Designing an antibody against a TraR/DksA family regulator

Our target is a TraR/DksA family transcriptional regulator from Actinomycetota, possibly one domain of it: MARVLHDRTISQLRARLEEEQSRILGLIGVYGQAMEEARMAEGAGERSSDPASAEAGAAATDYETQMSLQRNASLLLEKVNDALSKMDRNTYGDCDMCGKPIPVARLRYLPYIDSCIECAARS

Our starting antibody Fv, numbered sequentially along each chain, is: VH: QVQLVQSGAEVVKPGASVKVSCKASGYTSIYDWAHWVRQAPGQGLEWIGSILLAGNMKNYAQKFQGRATLTVDTSISTAYMELSRLRSDDTAVYYCTRGDFRYYGSMVVWGKGTTVTVSS VL: DIVMTQTPLSLSVTPGQPASISCKSSQSLLENNGSSKLSWYLQKPGQSPQSLIYKIRRRVSGVPDRFSGSGSGTDFTLKISRVEAEDVGVYYCGQKSLLMATFGSGTKVEIK

Backbone model:
């Protein structure tokens, strides 16, 4: 069953979601720059006569760490974008799994939550 | 409504590179992704890679890693796909498509395709 | 990689009759830490692919309501309640996650 939230509540949660979009895009950029810096450091180690050097190994590990952080940030951005899309379609606040209303307190805690407590426990 | 205009057909030799452009008109969001998909003659759709329109994140299919390069020039609303070390089996129509967050990032806008023919 | 298997590979339908296309993924597409999303596309003869259905069952604006999507997990279905001449072409399912996208091999739909 679809739930109707007050316009003021939707407006407040939308504003928070839009702030999150900007913040997360910034993180994606920071992690991407760190990945490029790690790649350049690995290249420097590769020019040495010992490609298995500690510098080359550390740079490769840092690259993978930054890549993982960037992927996680990008996943969060998708959840934020999905929530905004639901607001545009007047379906925000319904559980993606069962269709039942997500409690307002849960949405106020994390506006991009897409499932009720029961369905989230099953995943 | 976004429209995607792709660069014209290319005939290239094996071993060369090709760079296909895809210019967007209308509303765009830096939170959306541009995707590249190709279709060899008589075959299905094959994803090449995707780039966040802010330009700071890219993903490639494993088959194309190291050969494909995706870029965006936001000043002219244009995405690019470059494919290097071309072989005859790279002959295909190359599509750009755009994710739209109003459709949960789905590939809802498609270019008309760019035919790339690799011929000796 | 997530493999998408479509059946049937071709389908010949009398105008006005229903059609059903199956798409099975090699791994579950249920959202977890990823945002894998199942879509359906139609490629009419000589045209670019066009999106019909996104997020399993939602129609893209302008798509007739005779098209419907369903399924979950690994099993997905596109149904056309009454096939019309303009529905001829190749139908693809596709999944898109953060890291990758893959398409089914396609189902050619023809009118008898």
């Amino acid at each position: 069953m679809a739930r109707v939230l007050h316009d003021r509540t939707i407006s407040q949660l939308r504003a928070r979601l839009e702030e999150e979009q900007s913040r997360i895009l910034g993180l994606i950029g920071v992690y991407g720059q760190a990945m490029e810096e790690a790649r350049m450091a690995e290249g420097a180690g590769e020019r040495s006569s010992d490609p298995a050097s500690a510098e080359a190994g550390a740079a490769a590990t840092d690259y993978e760490t930054q890549m993982s952080l960037q992927r996680n940030a990008s996943l969060l951005l998708e959840k934020v974008n999905d929530a905004l899309s639901k607001m545009d379609r007047n379906t925000y606040g319904d559980c993606d799994m069962c269709g039942k209303p997500i409690p307002v307190a849960r949405l106020r805690y994390l506006p991009y939550i897409d499932s009720c407590i029961e369905c989230a426990a099953r995943s | 409504q976004v429209q995607l205009v792709q660069s014209g057909a290319e005939v290239v030799k094996p071993g060369a590179s090709v760079k296909v452009s895809c210019k967007a008109s209308g509303y765009t969001s830096i939170y959306d992704w541009a995707h590249w998909v190709r279709q060899a003659p008589g075959q299905g759709l094959e994803w090449i890679g995707s780039i966040l329109l802010a330009g700071n994140m890219k993903n490639y299919a494993q088959k194309f890693q190291g050969r494909a390069t995706l870029t965006v020039d936001t000043s002219i609303s244009t995405a690019y796909m470059e494919l290097s070390r071309l072989r005859s089996d790279d002959t295909a129509v190359y599509y750009c498509t755009r994710g739209d967050f109003r459709y949960y990032g789905s590939m809802v806008v498609w270019g008309k395709g760019t035919t790339v023919t690799v011929s000796s | 990689d997530i493999v998408m298997t479509q059946t049937p590979l071709s389908l010949s339908v009398t105008p006005g009759q229903p059609a059903s296309i199956s798409c099975k993924s090699s791994q579950s597409l249920l959202e977890n830490n990823g945002s894998s999303k199942l879509s359906w596309y139609l490629q009419k003869p000589g045209q670019s692919p066009q999106s019909l259905i996104y997020k399993i069952r939602r129609r893209v604006s302008g798509v007739p309501d005779r098209f419907s999507g369903s399924g979950s997990g690994t099993d997905f279905t596109l149904k056309i309640s009454r096939v019309e001449a303009e529905d001829v072409g190749v139908y693809y399912c596709g999944q898109k996650s953060l890291l990758m996208a893959t398409f089914g091999s396609g189902t050619k739909v023809e009118i008898k």

Every structure and binding outcome here is a computed prediction, with no assay behind it.

We begin with heavy-chain Tyr31Trp and light-chain Asn33Tyr and Gly34Arg. Tyr31 rests against target Gln21 and Leu25, while the other two graze target Leu75. With these mutations, predicted binding suffers badly, and no reliable pose emerges. All three add bulk, so crowding is plausible, but we cannot single one out.

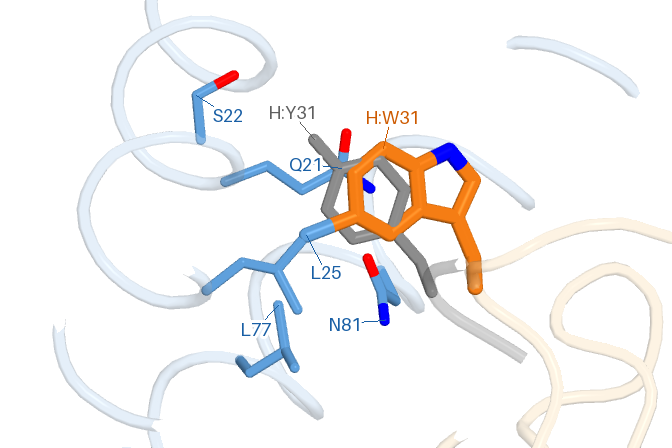
Heavy-chain Tyr31Trp is shown near target Gln21 and Leu25, with the old side chain gray, the new one orange and target residues blue. Here and below, any dashes link polar atoms that lie close in one sampled model; the text follows the consensus of the predictions, so the two can differ.

Next come heavy-chain Leu52Gly and Asn56Thr, with light-chain Leu99Met. Leu52 and Asn56 both touch target Ile28, Asn56 also meets target Gly29 and makes a backbone hydrogen bond to Gln70, and Leu99 lies against target Arg71. The computed verdict is much worse, with no dependable pose. Stripping away leucine's side chain may cost hydrophobic packing, though the other mutations could matter as much.

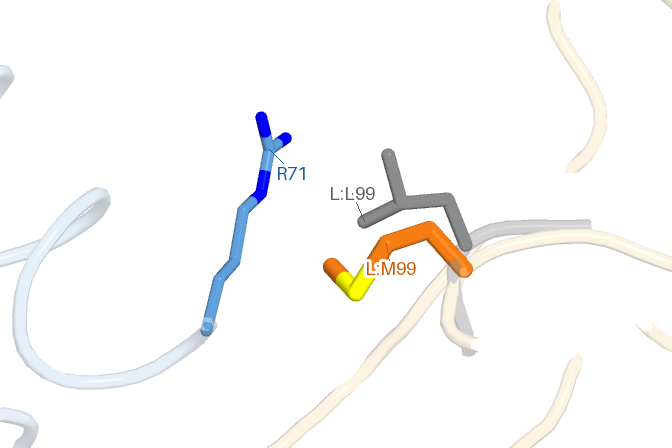
Light-chain Leu99Met is overlaid on the parent's pose beside target Arg71.

Now take heavy-chain Met57Phe alone. The methionine nestles among target Ile28, Gln70 and Ser74. This variant is predicted to bind far worse, and the model cannot place it confidently. A rigid ring may not fit where a flexible side chain does.

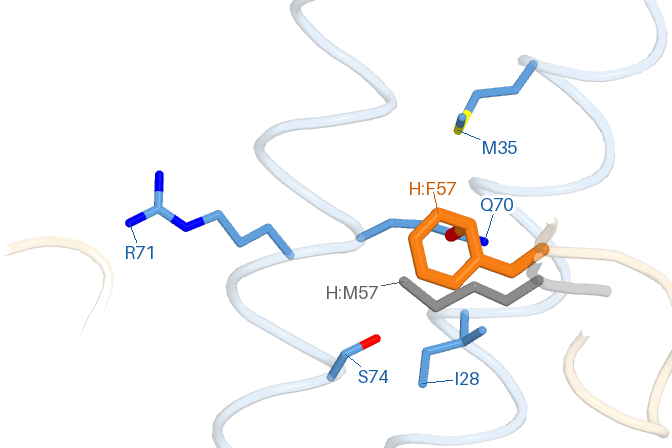
Heavy-chain Met57Phe is shown with target Ile28, Gln70 and Ser74.

The next step combines heavy-chain Tyr31Thr and Asn56Leu with light-chain Lys37Tyr. Tyr31 covers target Gln21 and Leu25, Asn56 sits by target Ile28, and Lys37 forms salt bridges with target Glu78 and Asp82. Here predicted binding falls sharply, leaving no trustworthy pose. Losing the ring or the positive charge could each contribute.

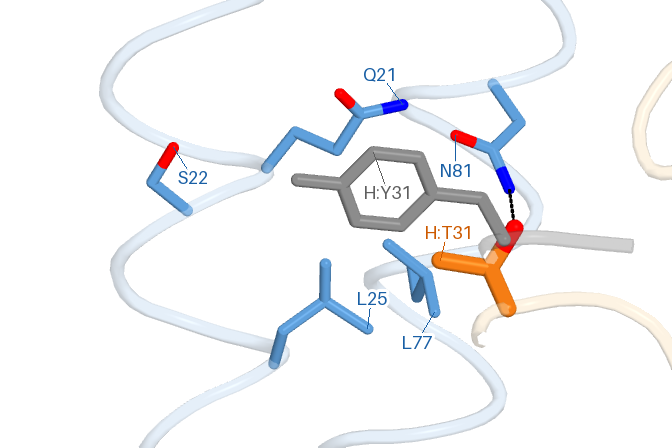
Heavy-chain Tyr31Thr is shown near target Gln21 and Leu25.

Light-chain Arg57Thr changes a residue in the second binding loop that has no steady contact with the target. The modelled verdict is much weaker binding, without a settled pose. The contacts do not explain this.

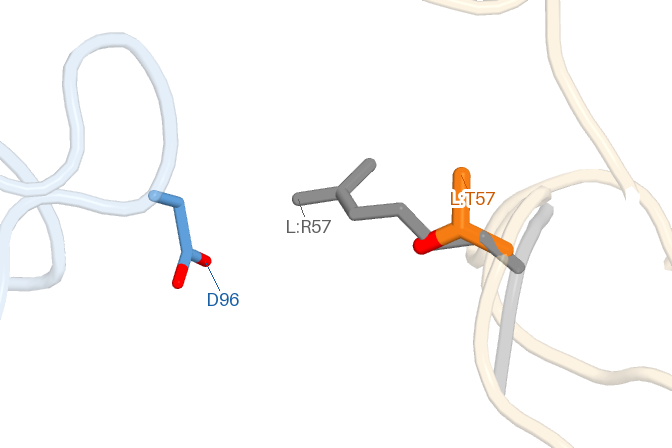
Light-chain Arg57Thr is overlaid on the parent's pose near target Asp96.

Light-chain Lys37Arg swaps one positive residue for another opposite target Glu78 and Asp82. The variant is expected to bind worse. Yet both salt bridges survive, heavy-chain Tyr31 gains contact with target Ser22, and light-chain Lys55 no longer sits close to the like charge of target Lys86. None of that explains the loss, although arginine's broader tip may fit less comfortably.

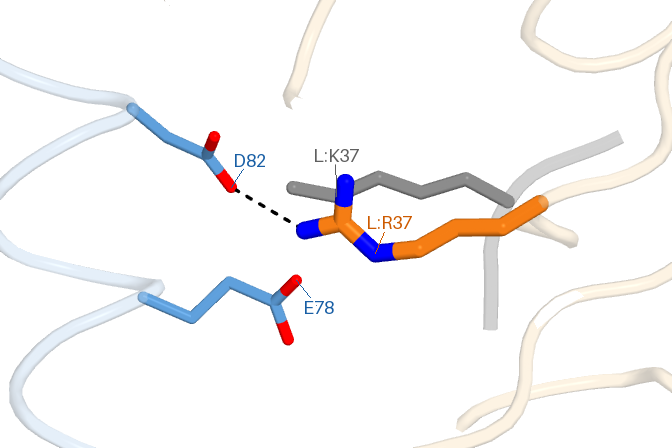
Light-chain Lys37Arg is shown with target Glu78 and Asp82.

We turn to heavy-chain Ile30Lys, where the isoleucine leans on target Leu25. Predicted binding is essentially unaffected, and we keep the parent. Lysine touches the same leucine, presumably because its hydrocarbon stem can stand in for isoleucine.

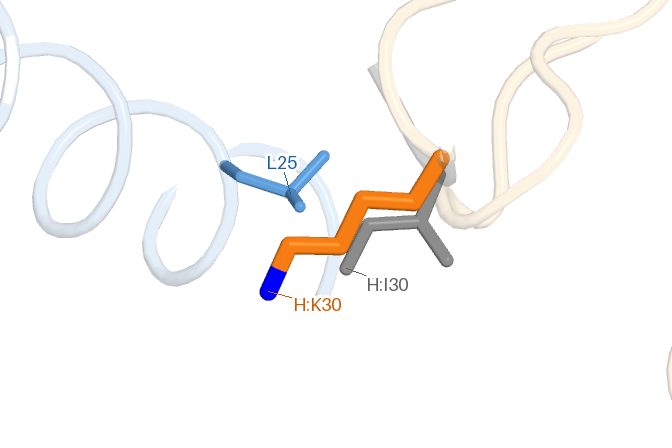
Heavy-chain Ile30Lys is shown beside target Leu25.

Now heavy-chain Ile30Tyr joins light-chain Gly34Lys and the light-chain framework mutation Tyr54Phe. Ile30 meets target Leu25, while Gly34 and Tyr54 brush target Leu75 and Arg89, respectively. The computed verdict is far worse, and the pose is uncertain. Both variants that enlarge Gly34 fare badly, but neither isolates it.

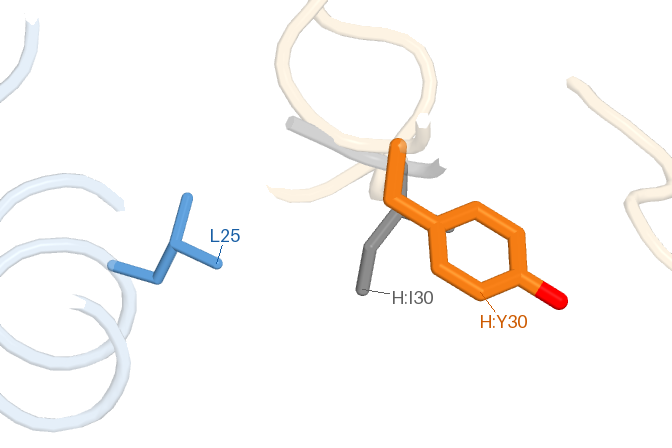
Heavy-chain Ile30Tyr is shown beside target Leu25.

Heavy-chain Tyr31Asn replaces the ring lying on target Gln21 and Leu25 with a short amide. This variant is predicted to bind worse. Asparagine only skims target Gln21, Leu25, Leu77 and Asn81, and two salt bridges disappear, from light-chain Lys37 to target Asp82 and from light-chain Lys96 to target Glu78. The ring may help seat the whole antibody.

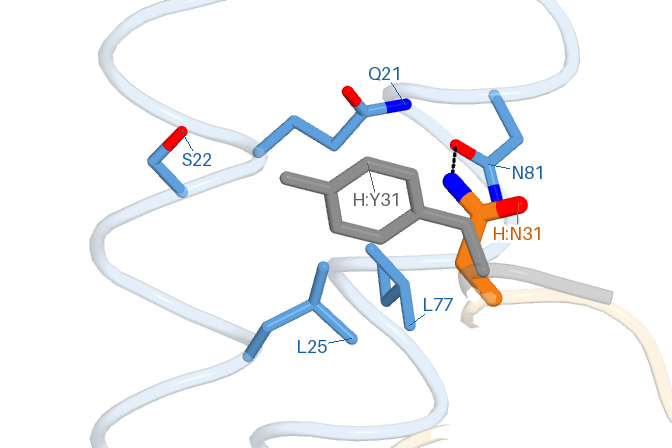
Heavy-chain Tyr31Asn is shown among target Gln21, Leu25, Leu77 and Asn81.

Next are heavy-chain Ala54Pro and Phe101Leu, with light-chain Glu31Asn. Ala54 touches target Leu25, Phe101 lies on target Asn81 and makes a backbone hydrogen bond to Ser85, and Glu31 has no lasting contact. With this trio, predicted binding drops steeply, and no convincing pose appears. Proline could distort its loop, or leucine could cover less surface.

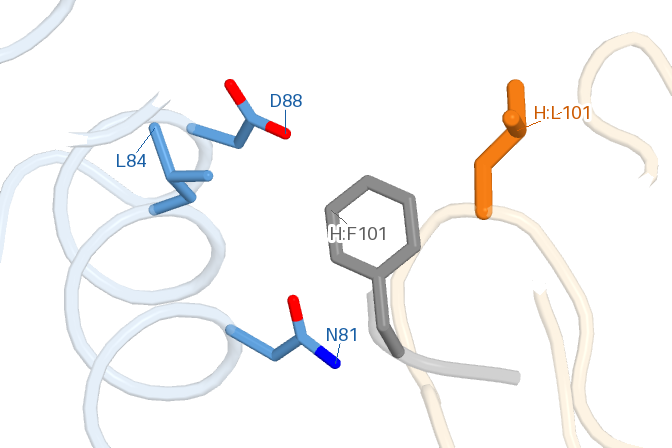
Heavy-chain Phe101Leu is overlaid on the parent's pose near target Asn81, Leu84 and Asp88.

Heavy-chain Trp33Lys alters a residue in the first binding loop with no consistent target contact. The modelled verdict is improved binding, and this becomes the parent. The lysine just reaches target Glu78, so the likely benefit is a positive charge near an acidic patch.

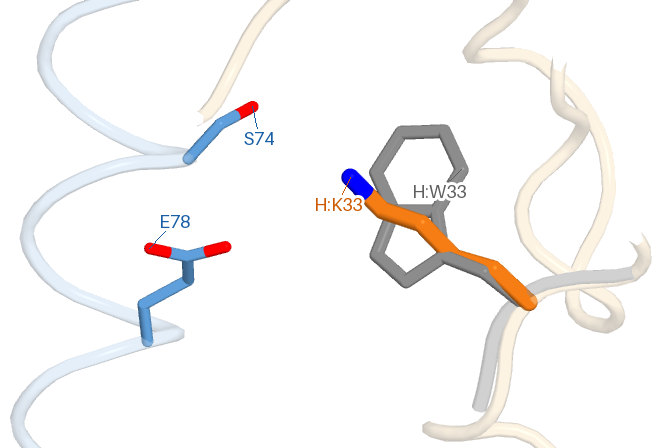
Heavy-chain Trp33Lys is shown with target Ser74 and Glu78.

On this parent we revisit heavy-chain Tyr31Asn, again replacing the ring against target Gln21 and Leu25. The variant is expected to bind far worse. Asparagine holds on to Gln21 but loses Leu25, while heavy-chain Met57 picks up target Arg71. Two losses on different parents suggest that covering Leu25 matters here.

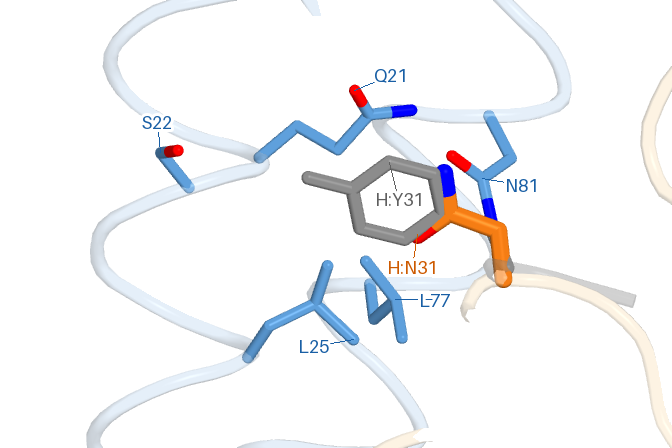
Heavy-chain Tyr31Asn is shown with target Gln21, Ser22 and Leu25.

Heavy-chain Phe101Tyr adds a hydroxyl to the ring that rests on target Asn81. On this mutation, predicted binding suffers. The ring still meets Asn81, so the contacts offer no clear reason, though the hydroxyl may lack a hydrogen-bonding partner.

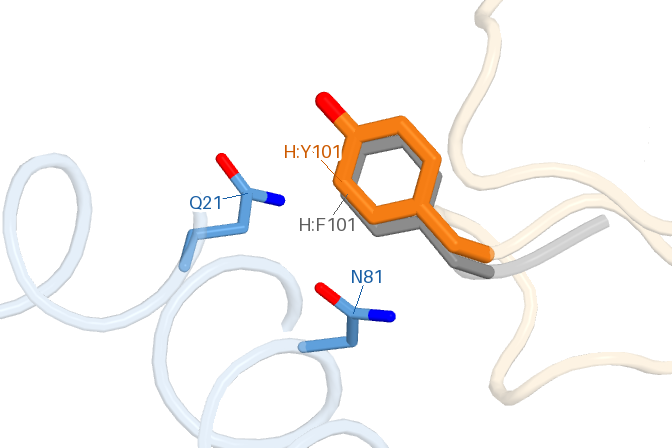
Heavy-chain Phe101Tyr is shown with target Gln21 and Asn81.

Now we combine heavy-chain Ala54Gly with light-chain Glu31Ser and Leu98Gln. Ala54 touches target Leu25, Glu31 has no steady partner, and Leu98 lies across target Arg71, Ser74 and Leu75. The computed verdict is better, and all three carry forward.

Gln98 hydrogen-bonds to Arg71, Gly54 only grazes Leu25, and Ser31 still has no stable contact. Heavy-chain Tyr31 gains a hydrogen bond to the backbone of target Ser22, light-chain Arg58 meets target Arg89, and light-chain Leu99 reaches Ser74, although light-chain Lys96 loses its salt bridge to target Glu78. A polar partner for Arg71, a closer fit or less negative charge could each help, and we cannot divide the credit.

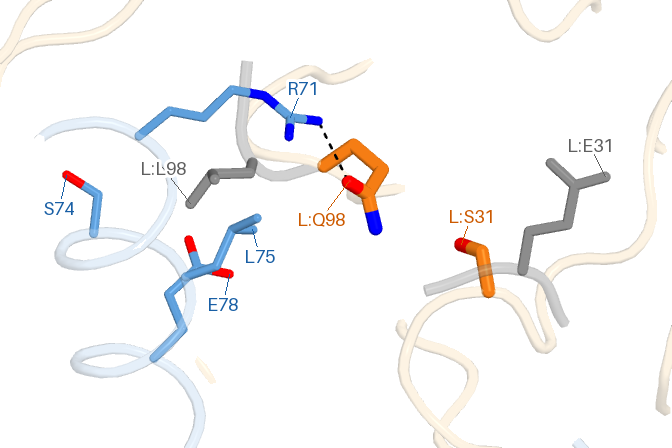
Light-chain Leu98Gln and Glu31Ser are shown with target Arg71, Ser74, Leu75 and Glu78.

Heavy-chain Gly54Ile puts a branched side chain where glycine brushes target Leu25. This variant is expected to bind worse. Isoleucine does pack against Leu25, and light-chain Lys55 gains a salt bridge to target Asp96, while light-chain Arg58 leaves the like charge of target Arg89. But heavy-chain Tyr31 loses its hydrogen bond to target Ser22, and heavy-chain Leu52 loses target Leu77. The added bulk may push these neighbors off the target.

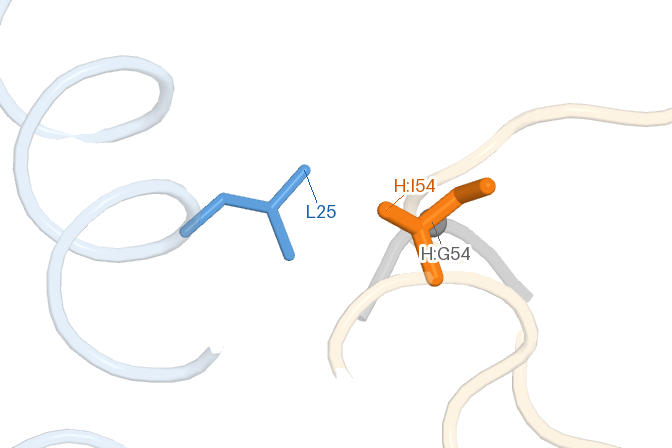
Heavy-chain Gly54Ile is shown beside target Leu25.

Consider heavy-chain Tyr31Asp and Tyr104Trp, with light-chain Leu99Phe. Tyr31 engages target Gln21, Ser22, Leu25 and Leu77, Tyr104 covers target Asp82, Ser85 and Lys86, and Leu99 spans target Arg71, Ser74, Leu75 and Glu78. With these mutations, predicted binding suffers severely, and no reliable pose remains. Losing Tyr31 fits the earlier pattern, but the two enlarged side chains may also crowd the interface.

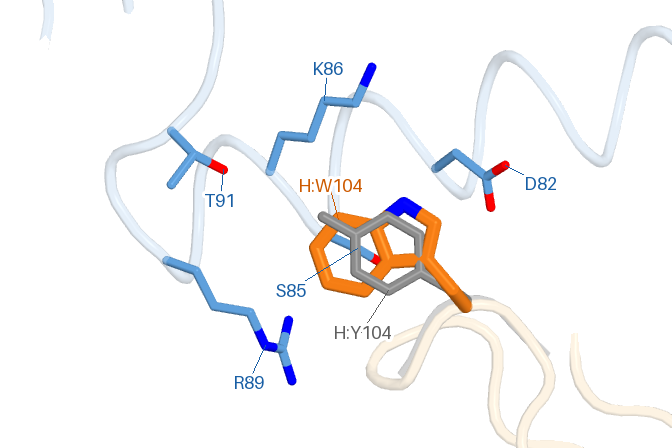
Heavy-chain Tyr104Trp is overlaid on the parent's pose with target Asp82, Ser85 and Lys86.

The best design therefore carries heavy-chain Trp33Lys and Ala54Gly with light-chain Glu31Ser and Leu98Gln. It is predicted to bind far better than the start, with a confidently modelled interface. Its sequence is: VH: QVQLVQSGAEVVKPGASVKVSCKASGYTSIYDKAHWVRQAPGQGLEWIGSILLGGNMKNYAQKFQGRATLTVDTSISTAYMELSRLRSDDTAVYYCTRGDFRYYGSMVVWGKGTTVTVSS VL: DIVMTQTPLSLSVTPGQPASISCKSSQSLLSNNGSSKLSWYLQKPGQSPQSLIYKIRRRVSGVPDRFSGSGSGTDFTLKISRVEAEDVGVYYCGQKSQLMATFGSGTKVEIK

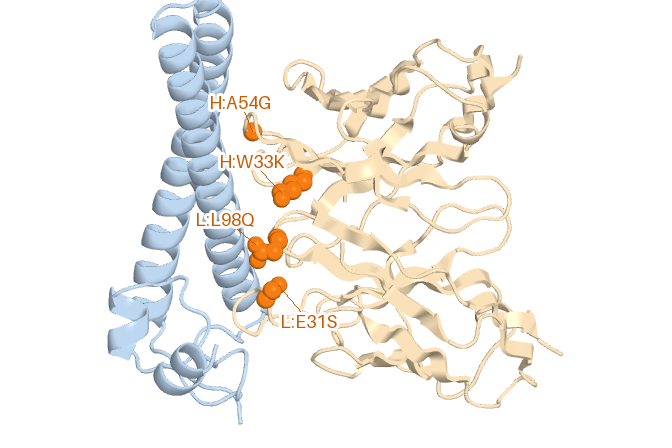
The final complex shows the target in pale blue and the antibody in pale orange, with side chains that differ from the start as orange spheres.

So what does this target want? Around its helical patch of Leu25, Ile28 and Leu77, the predictions favor tyrosine at heavy-chain 31 and a small residue at heavy-chain 54, with heavy-chain Leu52 supplying hydrophobic contact. Heavy-chain 30 accepts isoleucine or lysine. At the target's acidic pair they favor lysines: in the final model, heavy-chain Lys33 forms a salt bridge with Glu78, and light-chain Lys37 with Asp82.

They also favor flexible heavy-chain Met57 against target Gln70 and Ser74, and heavy-chain Phe101 against target Asn81. Heavy-chain Arg102 and Tyr104 hold the stretch around target Ser85, while light-chain Gln98 and Leu99 engage target Arg71, though none of these four is tested alone.

The predictions argue against shrinking heavy-chain Tyr31, adding bulk at heavy-chain 54, 57 or 101 or light-chain 37, and trading light-chain Arg57 for threonine. On this surface, they favor matched charges and a close fit over larger side chains.